Substitutions in a nanobody modelled against a Muldoonvirus phage protein

The surface covered by the binder was a largely helical face of a Muldoonvirus phage protein, where aromatic and aliphatic side chains lay among basic ones. The binder was a 125-residue nanobody with three binding loops, CDR1, CDR2 and CDR3.

Target sequence, possibly one domain of the protein: MEILEGIKLRNKTRAELEVHLKEIHRECAARWVDLKDGNFSSVSYAQYQKLKKYHELVKSVLTHKEHTGQR

Starting nanobody: QVQLQESGGGLVQPGGSLRLSCAASGFPVEFVTIGWFRQAPGKEREFVAASSDFFDLTNYADSVKGRFTISTDNAKNTVYLQMNSLNSGDTAVYYCAAGPPRSGGGVRPDEYDYWGQGTQVTVSS

Predicted complex (target, then binder):
């Protein structure tokens, strides 16, 4: 999954952002496999933190578009 | 090593309250789904509540909605279940469980990979 900067996210439609949220959810589920093996490495922790911050950014852009009525 | 430990169970009168704790080690609770399940004698485990702090979402069984509240203390790596207005139908062993981060669902026990040992809640006059 490609991580997009805020300006590129703002150019996406609400529908495209909803699809992007689903991609983030799939990536989180994929990272769970590493955790299940009983090893939560510093790499896995960093990946989860990056995904959490990106999810917050995508949600923020989507909420703004919904609040302002943008496509 | 991943571990979950429930505490806070006990004997309470109908209409009373209890707060259960699920202390986790080996992983940050903010990156997983934590579920609460309960099992009365002779019955299957049933879903009570789930929290995915990662997605800022909670889900409650209809039978507990409005009476039970799930919350998280990330600094203590602990998830709580506040149980109010308890009745005899709430008598059970309560389990916390951990599974993949989800934006919804979490109602089935087979969605969870780690389980605590359980804490007994008994509601009787």
């Amino acid at each position: 999954m490609e991580i997009l900067e805020g300006i590129k996210l703002r150019n996406k439609t609400r529908a495209e952002l909803e699809v992007h949220l689903k991609e983030i959810h799939r990536e989180c589920a994929a990272r769970w496999v590493d955790l299940k093996d009983g090893n939560f490495s510093s790499v896995s922790y960093a990946q989860y933190q990056k995904l959490k911050k990106y999810h917050e950014l995508v949600k923020s852009v989507l909420t703004h578009k919904e609040h302002t009525g943008q496509r | 090593q991943v571990q979950l430990q429930e505490s806070g169970g006990g004997l309470v009168q109908p209409g009373g309250s209890l707060r259960l704790s699920c202390a986790a080690s080996g992983f940050p609770v903010e990156f997983v789904t934590i579920g609460w399940f309960r099992q009365a004698p002779g019955k299957e485990r049933e879903f009570v509540a789930a929290s995915s702090d990662f997605f800022d979402l909670t889900n409650y069984a209809d039978s507990v909605k409005g009476r039970f509240t799930i919350s998280t203390d990330n600094a203590k790596n602990t998830v709580y279940l506040q149980m109010n207005s308890l009745n005899s139908g709430d008598t059970a062993v309560y389990y916390c469980a951990a599974g993949p981060p989800r934006s919804g669902g979490g109602v089935r026990p087979d969605e969870y990979d780690y389980w605590g040992q359980g804490t007994q809640v008994t509601v009787s006059s």

All structures, and every verdict on whether a substitution helped, hurt or left binding unchanged, came from computation rather than measurement. Residues were numbered sequentially along each chain, without an antibody numbering scheme. Each variant was made from and compared with the template, the best design up to that point. The first template was the starting nanobody, which could not be placed reliably on the target.

(1) F54A/F55Y/D113N/Y114W underperformed in silico. It trimmed one CDR2 ring, added a hydroxyl to the next, and removed a charge and enlarged a ring in CDR3. Neither design had a dependable binding geometry, so contacts could not explain the decline.

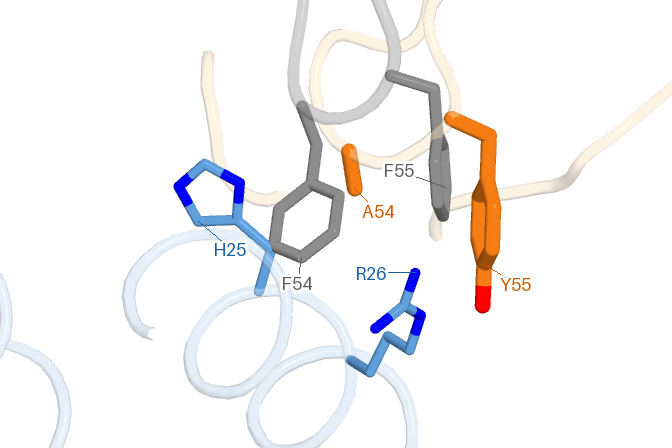
F54A/F55Y near target His25 and Arg26, with the old binder laid onto the new pose; close-ups show old side chains in gray, new ones in orange and target residues in blue. The close-ups each come from a single predicted structure, whose polar contacts are dashed; the discussion ignores those that don't recur across predictions.

(2) G104D/E111G left predicted affinity about the same. CDR3 gained an acid at one position and lost one at another, preserving its net charge. Placement remained uncertain, and the template was kept.

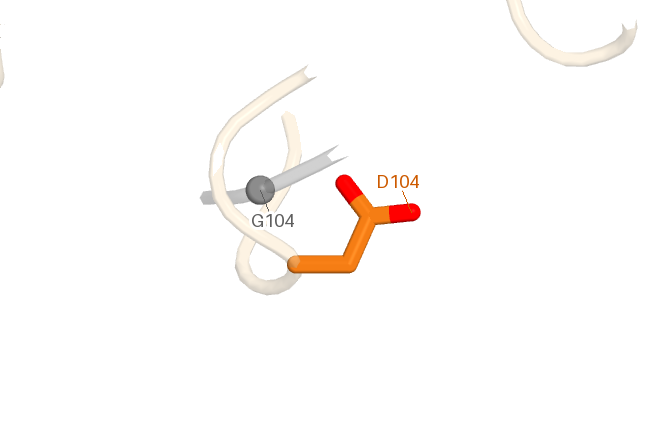
G104D, with no target residue close enough to be drawn.

(3) With F27W/F54Y/F55Y/S103L, predicted affinity was lower. All four side chains grew, across the three loops, but the added bulk brought no reliable pose, and no single substitution could be blamed.

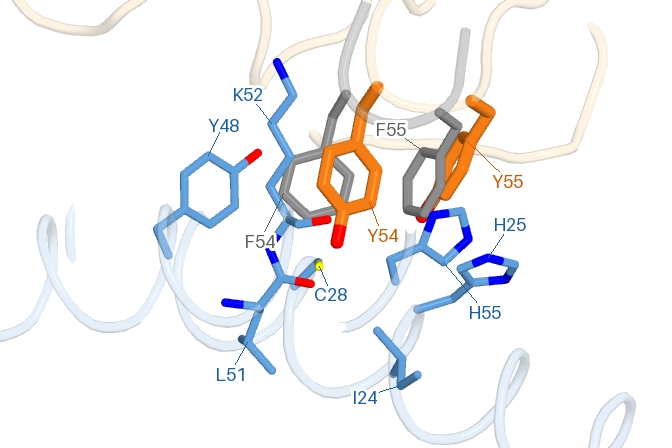
F54Y/F55Y among target Ile24, His25, Cys28, Tyr48, Leu51, Lys52 and His55.

(4) F27M/G99D underperformed the template in silico. A CDR1 ring became a flexible chain, and a CDR3 glycine became an acid. The complex was again too uncertain to suggest a cause.

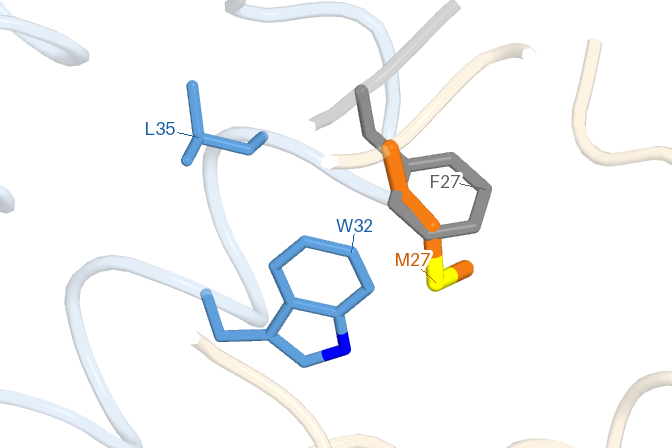
F27M beside target Trp32 and Leu35.

(5) S103D made no appreciable difference to predicted affinity. The variant could be placed on the target, with its CDR3 Asp103 against target His25, but that contact came with no computed advantage and the substitution was not retained.

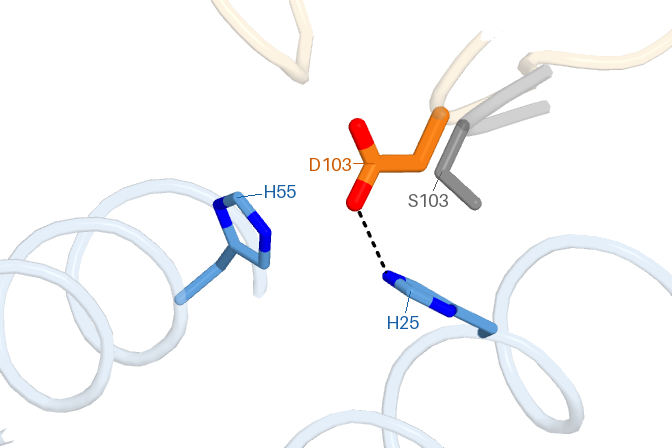
S103D with target His25 and His55.

(6) S103N/D113E performed on a par with the template in silico. In this variant's pose, binder Asn103 rested against target His25. Binder Glu113 packed against target Trp32 and Lys36, hydrogen bonding to the first and forming a salt bridge with the second. An acid complemented this pair chemically, but the template already had one there and stayed unchanged.

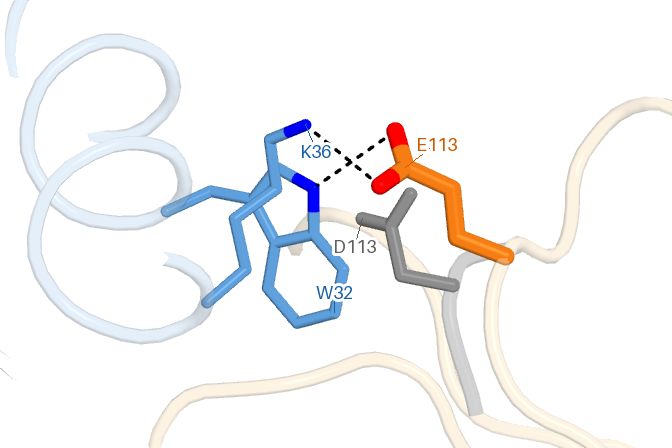
D113E beside target Trp32 and Lys36.

(7) Predicted affinity fell with F31A/F55E. The variant lost an aromatic ring from each of CDR1 and CDR2. Without a trustworthy pose for either design, the loss could not be traced to a contact.

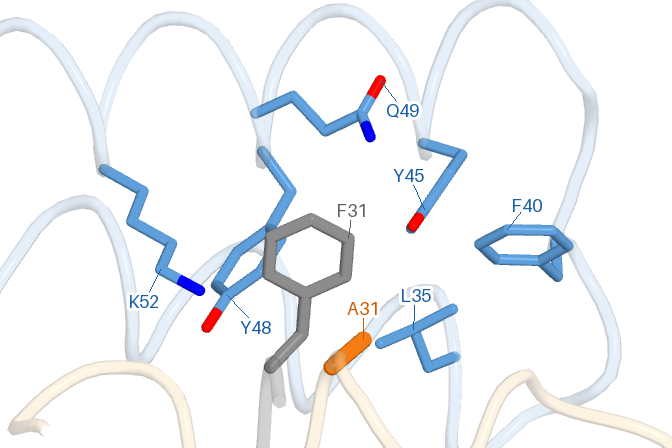
F31A with target Leu35, Phe40, Tyr45, Tyr48, Gln49 and Lys52.

(8) E30D/T33V roughly matched the template in silico. These conservative CDR1 substitutions shortened an acid and swapped a hydroxyl for a methyl. The binding geometry stayed unresolved, and neither was carried forward.

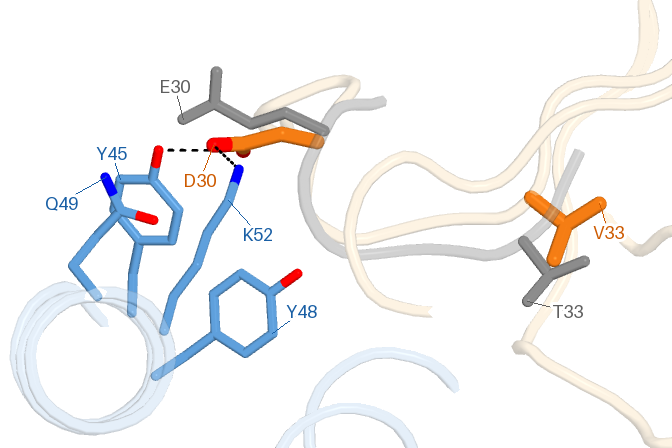
E30D/T33V with target Tyr45, Tyr48, Gln49 and Lys52.

(9) For V32S/F54H, predicted affinity was essentially unchanged. A pose emerged in which binder Ser32 in CDR1 lay against target Trp32, and binder His54 in CDR2 against target Lys52. These more polar side chains reached the surface without evident benefit, so the template stood.

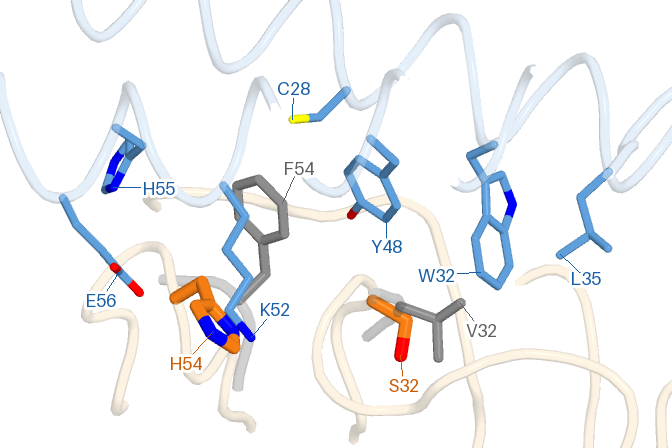
V32S/F54H with target Cys28, Trp32, Leu35, Tyr48, Lys52, His55 and Glu56.

(10) V32P/R102Y outperformed the template in silico by a wide margin and replaced it. The nanobody now had a well-defined pose, with its Pro32 packed against target Trp32 and its Tyr102, in CDR3, just grazing target His25 and Cys28. Proline restricts the backbone and sits well on aromatic rings, so it may have steadied CDR1 against the tryptophan. Removing the arginine also took a positive charge away from a basic surface. The share owed to each substitution was not established.

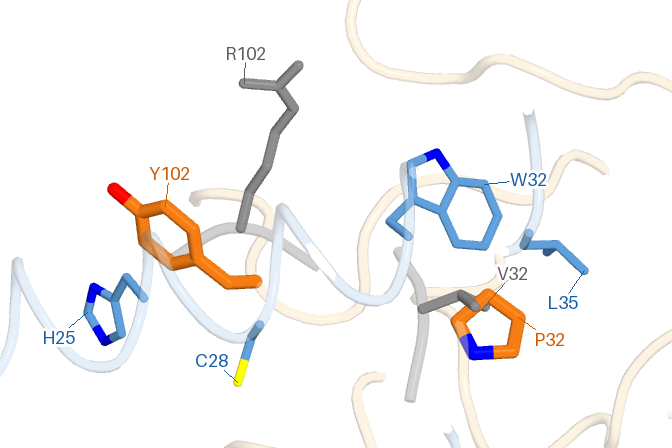
V32P/R102Y with target His25, Cys28, Trp32 and Leu35.

(11) Predicted affinity was higher with S103L, which became the template. Neither serine nor leucine at this CDR3 position held a persistent target contact, although binder Pro28 in CDR1 newly packed against target Phe40. The benefit was therefore probably indirect, perhaps through loop shape. The same substitution had been part of the underperforming variant 3, showing that a group's outcome need not apply to each member.

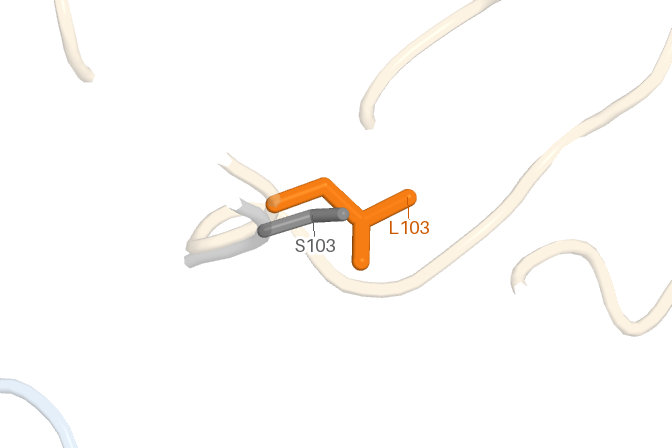
S103L, with no target residue near enough to appear.

(12) F31V/D53P/A98P/Y114R underperformed in silico and was discarded. Binder Phe31 had packed against target Arg31, Trp32, Leu35, Phe40, Tyr45 and Tyr48, whereas the smaller valine reached only Leu35 and the tyrosines. In CDR2, Pro53 replaced the aspartate's salt bridge to target Lys52 with a backbone hydrogen bond.

In CDR3, Pro98 packed against target Trp32, which alanine had only brushed. Binder Arg114 lost the tyrosine's contact with that tryptophan, but still packed against target Lys36, hydrogen bonded to its backbone and formed a salt bridge with target Asp37. Binder Val2 also gained contact with target Lys36, while binder Asp113 lost its hydrogen bond to target Trp32 and its packing there and on Lys36. The new contacts apparently failed to offset the weakened aromatic packing.

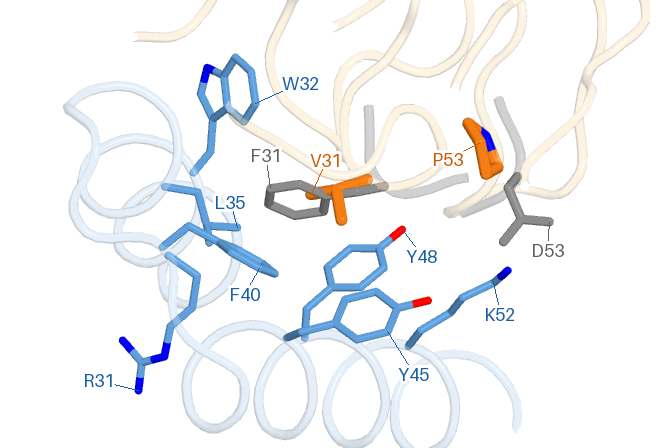
F31V/D53P with target Arg31, Trp32, Leu35, Phe40, Tyr45, Tyr48 and Lys52.

(13) With F31I/D113E, predicted affinity was far lower, and the template was kept. The variant could no longer be placed reliably. In the template, Phe31 had filled the target's aromatic patch, and Asp113 had engaged target Trp32 and Lys36. Because glutamate made the same contacts in variant 6, the likelier cause was the exchange of a flat ring for branched isoleucine, though this was not tested alone.

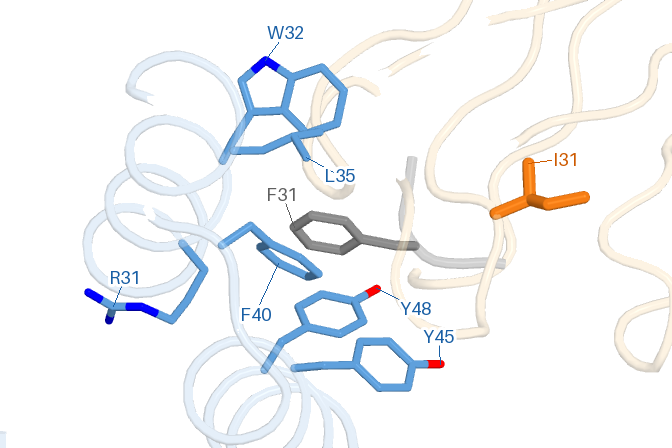
F31I with target Arg31, Trp32, Leu35, Phe40, Tyr45 and Tyr48, with the variant laid onto the earlier design's pose.

(14) D53S was neutral in silico and was not adopted. The binder's salt bridge to target Lys52 gave way to hydrogen bonds with the same lysine, one involving backbone. A small polar residue thus seemed an adequate stand-in for the acid.

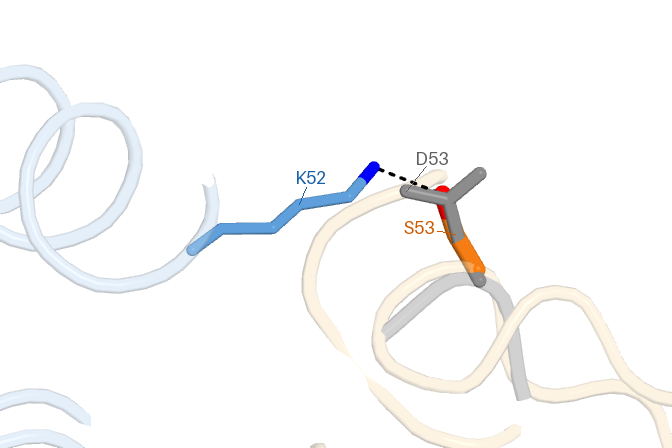
D53S beside target Lys52.

(15) D53S/F54L/F55E/L57I outperformed the template in silico and succeeded it. Binder Ser53 hydrogen bonded to target Lys52, and binder Glu30 gained a salt bridge to that lysine as Asp53's disappeared. Binder Phe54 had packed against target His25, Cys28, Tyr48, Lys52 and His55; leucine kept only the last two but added a backbone hydrogen bond with His55. Binder Glu55 hydrogen bonded to target His25, where phenylalanine had leaned on target His55. Position 57 had no lasting contact before or after.

Since D53S alone was neutral, the gain presumably required at least one of the other substitutions. A less bulky CDR2 with more hydrogen bonds may have better suited this histidine- and lysine-lined region, although F55E had also appeared in the underperforming variant 7.

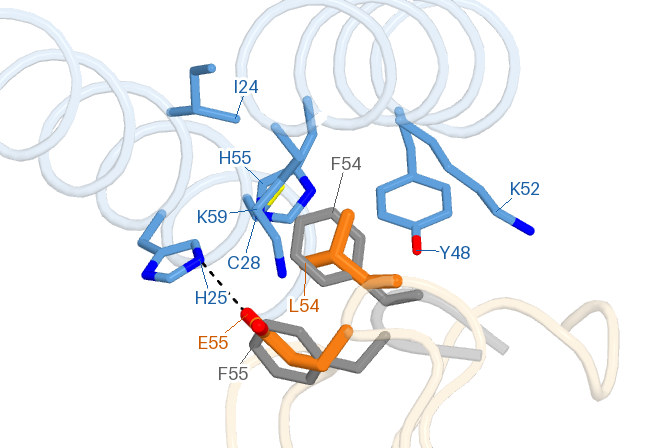
F54L/F55E with target Ile24, His25, Cys28, Tyr48, Lys52, His55 and Lys59.

(16) Predicted affinity dropped sharply with E30S/I34M/L54F/Y102R. Binder Ser30 kept a hydrogen bond to target Tyr45 but lost the glutamate's packing there and its salt bridge to target Lys52. Phe54 regained its broad packing but lacked the backbone hydrogen bond with target His55. Binder Tyr102 had by now settled against target His25, Cys28 and Ala29, whereas arginine scarcely reached His25. Position 34 stayed out of steady contact.

Elsewhere, binder Leu103 gained packing on target His25, Ser53 lost its bond to target Lys52, and Asp113 no longer packed against target Trp32. Losing an acid and adding an arginine plausibly suited the basic surface poorly, but the four effects could not be separated.

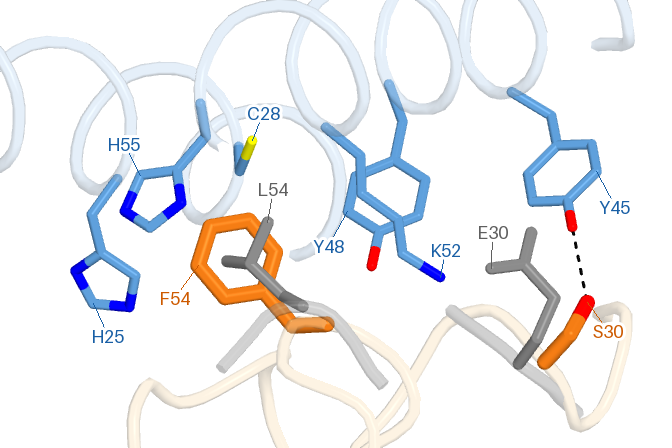
E30S/L54F with target His25, Cys28, Tyr45, Tyr48, Lys52 and His55.

The best design overall was variant 15, carrying V32P/D53S/F54L/F55E/L57I/R102Y/S103L. It far outperformed the starting nanobody in silico, and its interface was predicted with confidence.

Final nanobody: QVQLQESGGGLVQPGGSLRLSCAASGFPVEFPTIGWFRQAPGKEREFVAASSSLEDITNYADSVKGRFTISTDNAKNTVYLQMNSLNSGDTAVYYCAAGPPYLGGGVRPDEYDYWGQGTQVTVSS

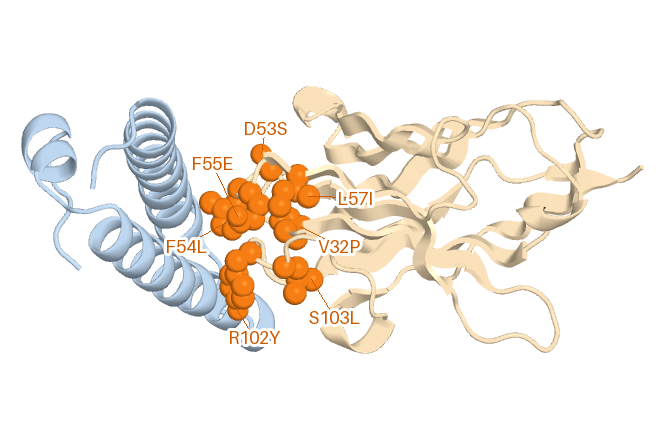
The final complex, with the target in pale blue, the binder in pale orange and side chains that differ from the start as orange spheres.

The predictions favored a binder that covered the target's aromatic patch with rings. Binder Phe31 lay against target Arg31, Trp32, Leu35, Phe40 and Tyr48, while binder Pro32, Pro100, Pro101 and Tyr114 surrounded target Trp32. Binder Val2 and Phe27 covered target Leu35, and binder Pro28 met target Phe40 and Tyr45.

Around this core, the models favored acidic or polar partners for the target's lysines and histidines: binder Glu30 and Ser53 for Lys52, Asp113 for Lys36 and the ring nitrogen of Trp32, and Glu55 for His25. The binder's Tyr102 supplied an uncharged ring for target His25, Cys28 and Ala29, its Leu54 a compact hydrophobic partner for target Lys52 and His55, and its Leu103 an apparently indirect benefit.

On the evidence of combined substitutions, the predictions argued against replacing binder Phe31 with an aliphatic residue, removing the acid at position 30, or placing arginine at 102 or 114. Broader packing, as with Phe54, did not by itself mean higher predicted affinity.